Editing a nanobody against flagellar protein FlgN

The target was flagellar protein FlgN from Bdellovibrionales.

Target sequence: MTRIVQLLQQKNHYLEKFFSLNESELLGFKQGRFDSLEYFYQTREKILEQLRYIDGQLAKTQEDLPIEERPHRDIREEVMNHLAMKDQYVREILNQDLQILACIEEAKSAIIRELQEVRRSKRAVSGYKSKPMNHRLNEEA

Starting nanobody, numbered sequentially along the chain: QVQLQESGGGLVQAGGSLRLSCAASGSIVSSAITTWYRQAPGKQREWVATMFRNGNTNYASSVEGRFTLSRDNAKNTVYLQMNSLKPEDTAVYYCNLFRGGTNYWGQGTQVTVSS

A model of the two together, with the target as the first chain:
């Protein structure tokens, strides 16, 4: 098996790890749980470092090949298969990232709405306290 | 842990057919990438075919048109239908499921094609 095939297999190994991490964490994000968010981004960064290293090794391997060397048809076909696998991972991961961002934006918006409601209620209570006590039940939200 | 069991190998005359099965112990097949490899005595392991997560398939040109991948998600099983078998298809066939950053391998099943 050529060095290029081995490197592409390693790349797809880390792309699967990236996909699986996103898949597992997205379940919690959809339920509004973000207690592992720092671990999630740290782990993703470690995987991205490995992918960058592998891409560097792929580029180096292609530069070092003899100019007249041609891979056997079976090897070319296996390389193209691993490239198709990589393309599928990239498409799936991009879709996951869109869902993750949507979950985070919804959580941010919910917090902002709650803070605005607290400020509105606090302002209403302050104005209300300057009135007689029998108006407490008529407080506006 | 996922365990794989290949079956369906055996001795067949040239031009015959076999269907290999790869059964998983867990509900993994619908979300895994499945690859079949084969290895003849004294040769390197050879890529045969891949089924991607979305169900799309790729085949080595040596088997395209003769071999067909399929899966049954309810049975957690992947199939390799092998038609128009030739003596050069003689090998141990290995199923690989790739999921969760892990490659799961079976022990292999022998296919022997007599002329």
């Amino acid at each position: 098996m050529t060095r290029i095939v081995q490197l592409l297999q390693q790349k797809n190994h880390y792309l699967e790890k990236f996909f699986s991490l996103n898949e597992s964490e997205l379940l919690g994000f959809k339920q509004g749980r973000f207690d592992s968010l720092e671990y999630f981004y740290q782990t993703r960064e470690k995987i991205l470092e490995q992918l960058r290293y592998i891409d560097g090794q792929l580029a180096k391997t292609q530069e070092d090949l003899p100019i007249e060397e041609r891979p056997h048809r079976d090897i070319r076909e296996e390389v193209m298969n691993h490239l198709a696998m990589k393309d599928q991972y990239v498409r799936e991961i991009l879709n996951q990232d869109l869902q993750i961002l949507a979950c985070i934006e919804e959580a941010k918006s919910a917090i902002i709405r709650e803070l605005q409601e607290v400020r509105r209620s606090k302002r209403a209570v302050s104005g209300y306290k300057s009135k007689p006590m029998n108006h407490r039940l008529n407080e506006e939200a | 842990q996922v365990q794989l069991q290949e079956s369906g190998g055996g001795l067949v005359q040239a031009g015959g057919s076999l269907r290999l099965s790869c059964a998983a112990s867990g509900s993994i097949v619908s979300s895994a990438i499945t690859t079949w490899y084969r290895q003849a005595p004294g040769k390197q392991r050879e890529w045969v075919a891949t089924m991607f997560r979305n169900g799309n398939t790729n085949y080595a040109s040596s088997v395209e048109g003769r071999f067909t991948l399929s899966r049954d998600n309810a049975k957690n099983t992947v199939y390799l239908q092998m038609n128009s078998l030739k003596p050069e298809d003689t090998a141990v066939y290995y199923c690989n499921l790739f999921r969760g950053g892990t490659n799961y391998w079976g022990q292999g099943t022998q296919v022997t094609v007599s002329s």

All structures and effects on binding described here were computational predictions, and none was measured.

1. I33E + G101V — predicted call: far worse than the starting design, which remained the reference. Binder Ile33, in CDR1, had rested against target Met85 and Tyr89, while Gly101, in CDR3, had made a backbone hydrogen bond to target His13. The variant could not be placed reliably on the target. A charge against that hydrophobic patch and a branched side chain in place of a flexible glycine were both plausible causes.

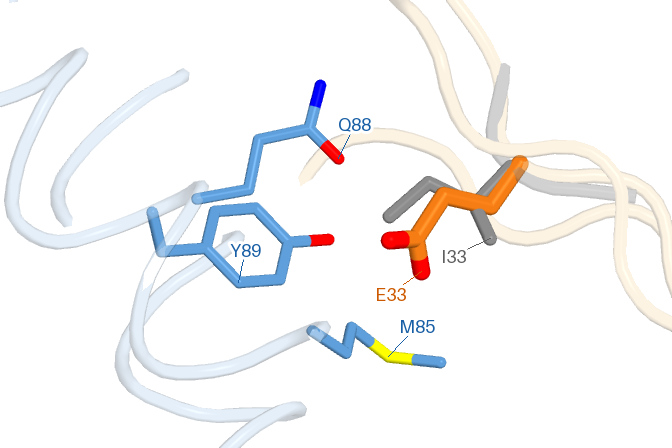
I33E laid onto the reference pose near target Met85, Gln88 and Tyr89, with the old side chain gray, the new one orange and target residues blue. These views use one predicted model apiece and draw its polar contacts as dashes; only those that persist from model to model count as bonds in the text.

2. S31E + F98L + N103S vs. the reference: predicted stronger, and all three edits were carried forward. In CDR3, Phe98 had lain against target Asn12, His13, Glu16 and Tyr89, whereas the smaller Leu98 kept only Glu16. Binder positions 31 and 103 had lacked steady contacts; now Glu31 sat near the like-charged target Glu23, and Ser103 grazed target His13. Binder Arg53 and Arg99 also lost their salt bridges to target Glu16, and Arg99 its hydrogen bond to target Ser20. These contacts did not explain the gain.

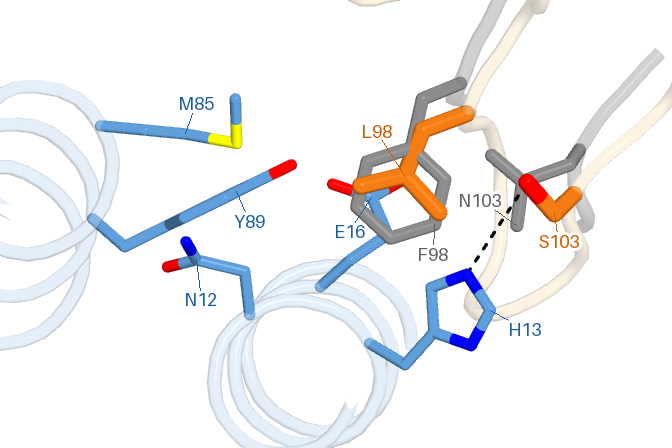
F98L + N103S with target Asn12, His13, Glu16, Met85 and Tyr89.

3. The I33V + T50V variant was expected to show much weaker binding than the reference, and it adopted a different pose. Binder Val33 kept target Tyr89 but lost Met85. In CDR2, Thr50 had hydrogen-bonded to target Asn81, whereas Val50 leaned on target Gln88. Valine resembles threonine in shape but lacks its hydroxyl, and it is a carbon shorter than isoleucine, so either modest edit may have removed something useful.

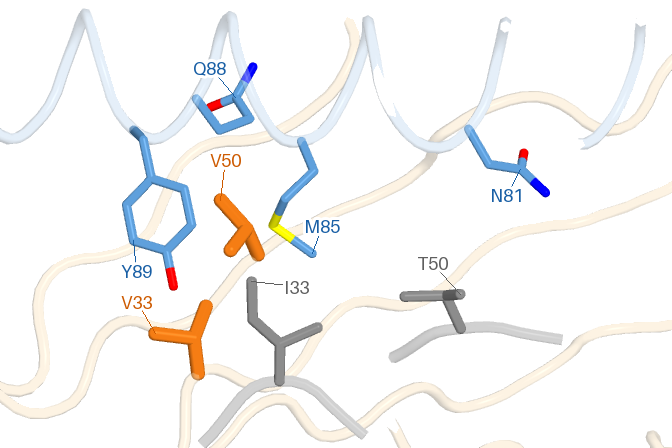
I33V + T50V with target Asn81, Met85, Gln88 and Tyr89.

4. With L98R + G100I made, the binder was predicted to bind the target far worse. Binder Leu98 had nestled against target Glu16, and Gly100 had held the same residue through a backbone hydrogen bond. No dependable pose emerged afterward. Although arginine near a glutamate looks attractive, it may have been too long for the space, or the branched isoleucine may have strained CDR3.

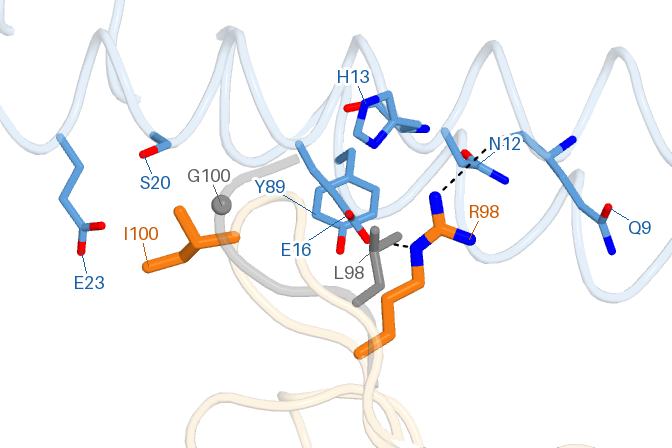
L98R + G100I with target Asn12, His13, Glu16, Ser20 and Tyr89.

5. G100D + T102S — computed call: better, making this variant the new reference. Binder Asp100 kept the backbone hydrogen bond to target Glu16, and Ser102 brushed target His13 and Glu16, where threonine had made no lasting contact. Binder Leu98 now lay against target Tyr89 as well as Glu16, and Arg99 formed salt bridges with target Glu16 and Glu23. The edited residues' own contacts explained little, though replacing a glycine may have steadied the loop.

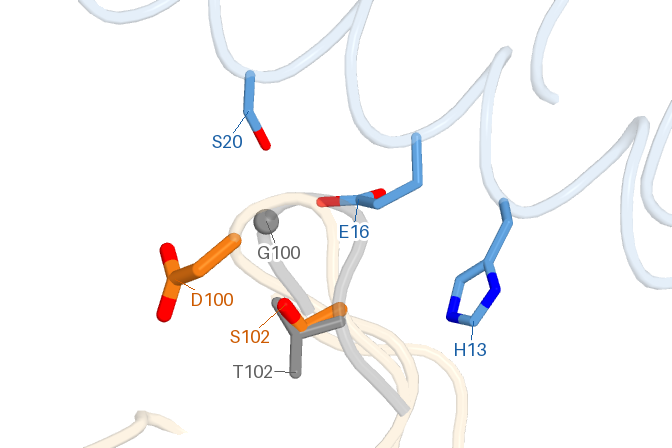
G100D + T102S with target His13, Glu16 and Ser20.

6. F52L + D100Y vs. the reference: far weaker in the prediction. The ring of Phe52, in CDR2, had covered target Ala84, Met85 and Gln88, but Leu52 met target Glu92 instead. Binder Tyr100 only skimmed target Glu16, without the earlier backbone hydrogen bond. A broad ring probably suited that largely nonpolar stretch of helix better, but the loss could have come from either loop.

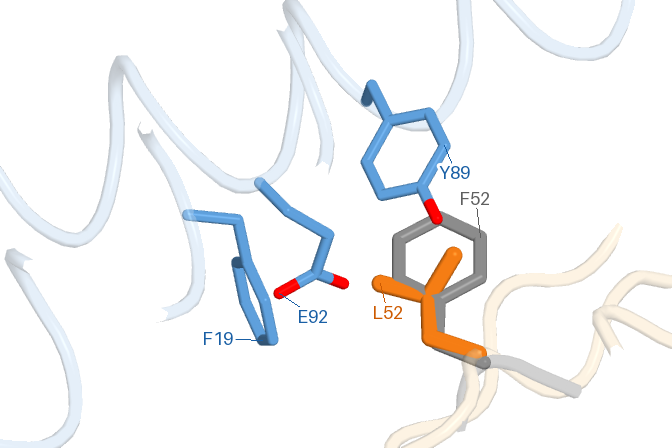
F52L with target Phe19, Tyr89 and Glu92, the reference binder laid onto the variant's pose.

7. The R53F + N54T variant was modelled as binding much more weakly than the reference, with no trustworthy placement. In CDR2, Arg53 had lain against target Phe19 and formed a salt bridge with target Glu92, while Asn54 had hardly reached target Gln88. Phenylalanine could offer packing but no charge, so the lost salt bridge was the likelier cause, although the edits were not separated.

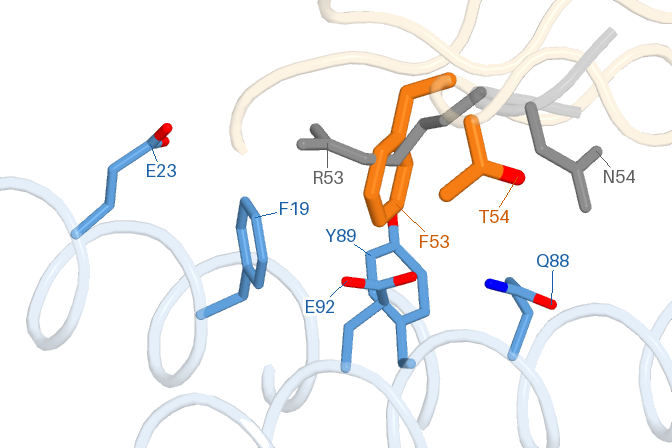
R53F + N54T with target Phe19, Gln88 and Glu92.

8. Given T50S + R53H + L98G, the binder was expected to bind far worse, and its pose changed. Binder Ser50 sat against target Gln88 instead of bonding to Asn81. Binder His53 hydrogen-bonded to target Glu16 and packed against it, Phe19 and Tyr89, but the salt bridge to Glu92 was gone. Binder Gly98 gave up leucine's packing and merely grazed target Met85. The histidine's new contacts apparently did not make up for these losses.

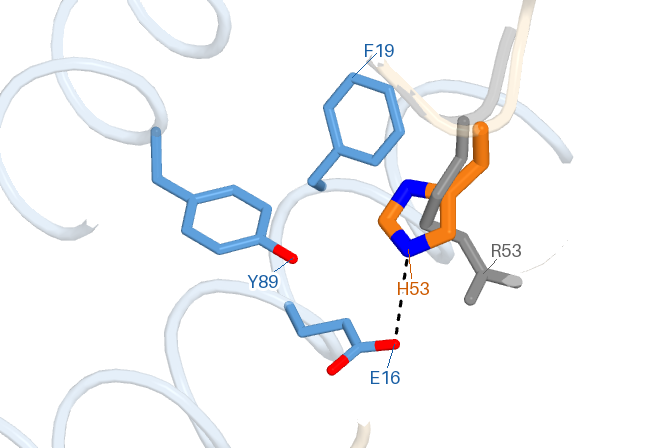
R53H with target Glu16, Phe19 and Tyr89, the reference binder laid onto the variant's pose.

9. I33L + R53D + S103Y — predicted call: far worse. The variant found no convincing pose. Aspartate reversed the charge of binder Arg53, which had paired with target Glu92, so repulsion was a reasonable suspect. However, binder Leu33 also changed the shape offered to target Met85 and Tyr89, and Tyr103 put a large ring where serine had just reached target His13.

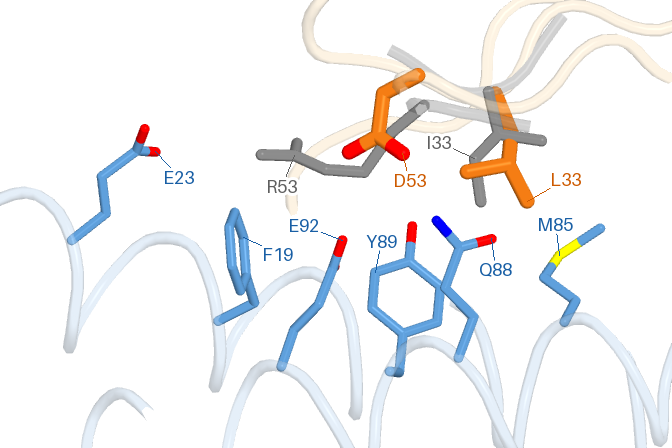
R53D + I33L laid onto the reference pose, with target Phe19, Glu23, Met85, Tyr89 and Glu92.

10. R99G + G101S + S102I vs. the reference: computed to be far weaker, with the binding position left uncertain. Glycine removed the side chain with which binder Arg99 had bridged target Glu16 and Glu23, probably a serious loss on this acidic surface. Binder Gly101 had lightly touched target His13, Glu16, Lys17 and Ser20, and Ser102 the first two of these, so larger residues there may also have crowded the helix.

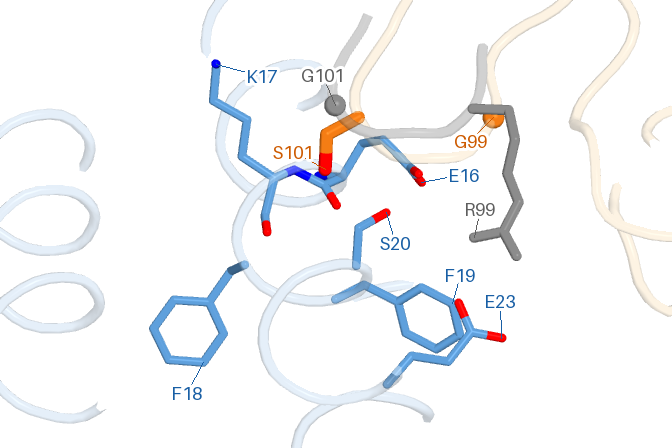
G101S + R99G laid onto the reference pose, with target Glu16, Lys17, Ser20 and Glu23.

11. The T35G + F52D + L98N variant was predicted to show far weaker binding than the reference, and no reliable complex was obtained. Binder Thr35, in CDR1, had been at the edge of target Met85, Phe52 had covered that methionine and its neighbors, and Leu98 had met target Glu16 and Tyr89. Making the two hydrophobic side chains charged or polar presumably undermined this packing, though no single edit could be blamed.

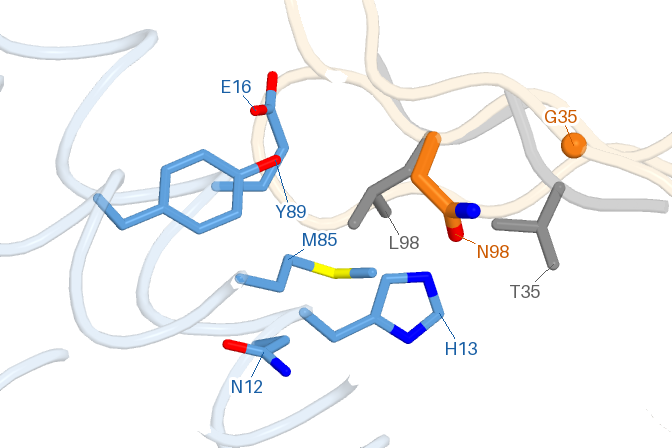
L98N + T35G laid onto the reference pose, with target Glu16, Met85 and Tyr89.

12. With F52Q + G101W in place, the binder was computed to bind much worse, and it sat differently on the target. Binder Gln52 kept target Met85 but lost Ala84 and Gln88. Binder Trp101 lay against target Gln10, Tyr14, Tyr53 and Ile54, none of which the glycine had contacted. The bulky ring may not have fitted the old arrangement, and finding new hydrophobic partners did not rescue the variant.

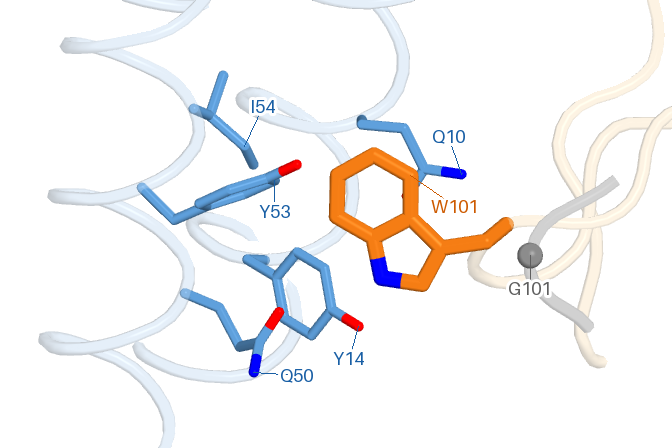
G101W with target Gln10, Tyr14, Tyr53 and Ile54, the reference binder laid onto the variant's pose.

13. T34V + D100S + S102T — predicted call: no real difference, so the reference was retained. Binder position 34, in CDR1, made no steady target contact with either side chain. Binder Ser100 preserved the backbone hydrogen bond to target Glu16, and Thr102 brushed target His13 and Glu16 as serine had. This suggested that position 100 did not need a negative charge, which fitted a contact made through the backbone.

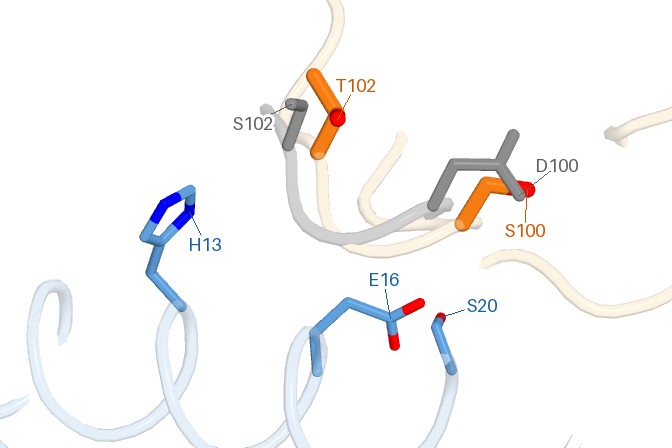
D100S + S102T with target His13, Glu16 and Ser20.

14. F52Y + R99K + D100E vs. the reference: modelled as far weaker, with no credible pose, although every edit was conservative. Binder Tyr52 added a hydroxyl to the ring that had faced target Ala84, Met85 and Gln88. Binder Lys99 kept the charge but lacked the broad guanidinium group that had engaged target Glu16 and Glu23, and Glu100 lengthened an acidic side chain near target Glu16. Any of these might have spoiled the fit.

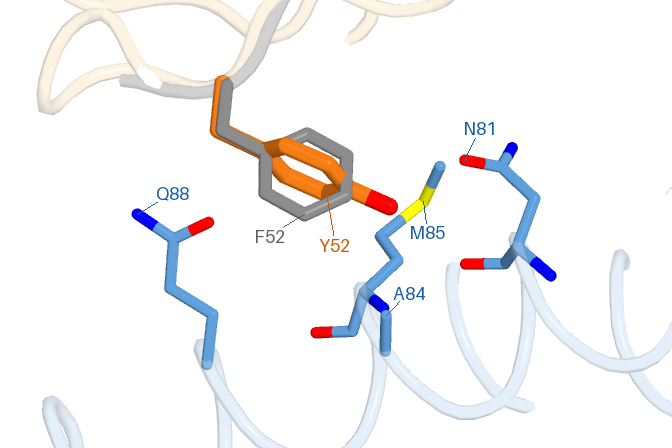
F52Y laid onto the reference pose, with target Asn81, Ala84, Met85 and Gln88.

15. The I33S + N58D variant was expected to bind far more weakly than the reference, and its placement was unresolved. Serine is small and polar, and probably could not replace binder Ile33 against target Met85 and Tyr89. In CDR2, Asn58 had hydrogen-bonded to target Asn81. Aspartate removed the side chain's hydrogen-bond donor and brought a negative charge toward a helix already bearing target Glu77 and Glu78.

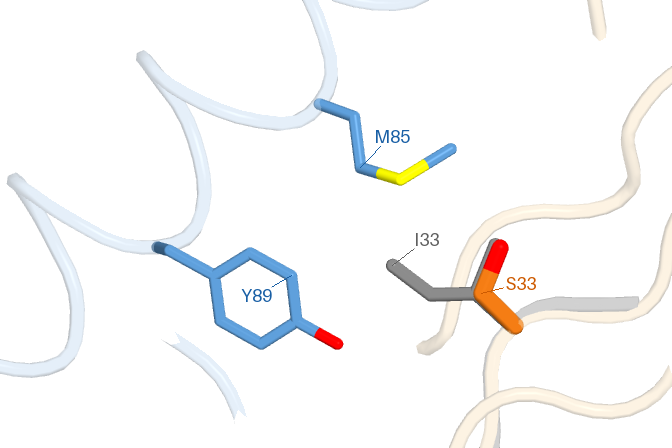
I33S laid onto the reference pose, with target Met85 and Tyr89.

16. With L98F + D100G restoring two starting residues, the binder was predicted to bind far worse. Binder Phe98 regained target Asn12 and His13 alongside Glu16 and Tyr89, and Gly100 kept the backbone hydrogen bond to Glu16, so the contacts did not account for the drop. The result implied that binder Leu98, Asp100 or both mattered, and showed that wider contact need not give a better prediction.

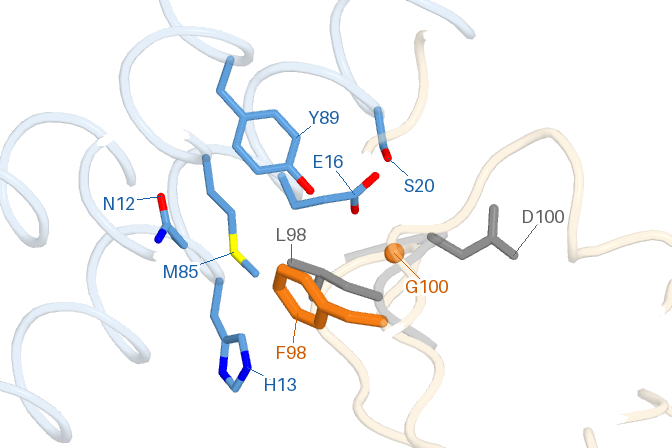
L98F + D100G with target Asn12, His13, Glu16, Ser20 and Tyr89.

17. T50I + G101A — computed call: far worse, without a well-defined pose. Isoleucine lacked the hydroxyl that suited binder Thr50 to hydrogen bonding with target Asn81. Alanine added a methyl group where binder Gly101 had passed close to target His13, Glu16, Lys17 and Ser20. Either a lost polar contact or a disturbed loop could have been responsible.

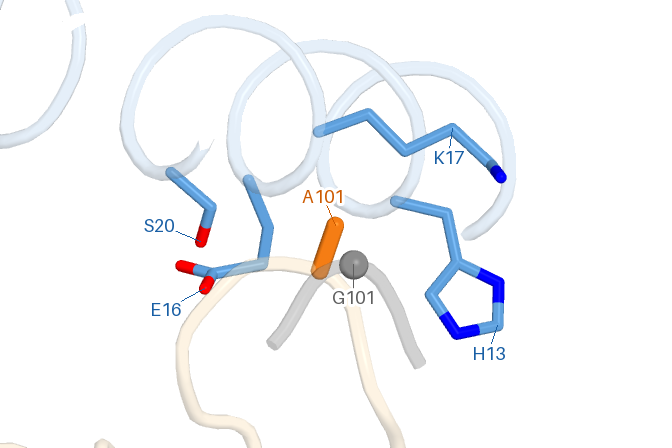
G101A laid onto the reference pose, with target His13, Glu16, Lys17 and Ser20.

The best design overall was variant 5, carrying S31E + F98L + G100D + T102S + N103S. It was predicted to bind far better than the starting nanobody, and its interface was modelled with confidence.

Final sequence: QVQLQESGGGLVQAGGSLRLSCAASGSIVSEAITTWYRQAPGKQREWVATMFRNGNTNYASSVEGRFTLSRDNAKNTVYLQMNSLKPEDTAVYYCNLLRDGSSYWGQGTQVTVSS

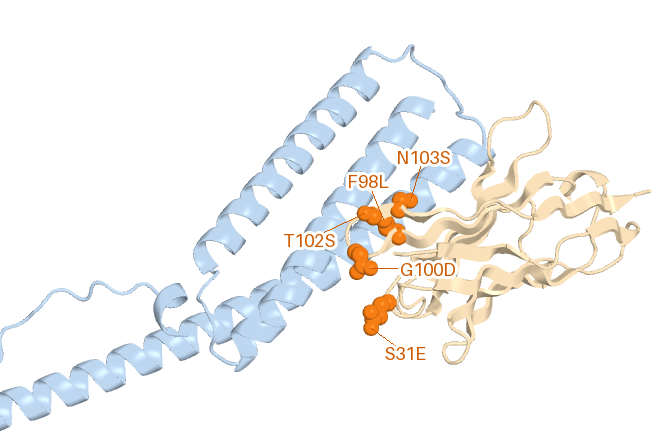
The whole final complex, with the target pale blue, the binder pale orange and side chains that differ from the start as orange spheres.

The predictions favored a binder that met FlgN's helices with hydrophobic packing and well-placed positive charges. Binder Ile33 and Phe52 covered the patch around target Met85. Binder Arg53 paired with target Glu92 while resting on Phe19, and binder Arg99 paired with target Glu16 and Glu23. The neutral polar binder residues Thr50 and Asn58 hydrogen-bonded to target Asn81. In the unedited framework, Trp47 lay against target Glu77, Glu78 and Asn81, and Ser61 hydrogen-bonded to target Glu77.

In CDR3, the predictions favored leucine at 98 together with a small polar residue, aspartate or serine, at 100, keeping the backbone hydrogen bond to target Glu16. Glycine was best retained at 101, while 102 accommodated serine or threonine.

Every variant that altered binder position 33, 50, 52, 53, 58, 99 or 101 was predicted to be far worse, although edits always came in groups and no position was shown to be essential by itself. On that evidence, the things to avoid were polar or charged residues on the hydrophobic patch, loss of either arginine, added bulk at the tip of CDR3, and the assumption that a similar side chain would serve equally well.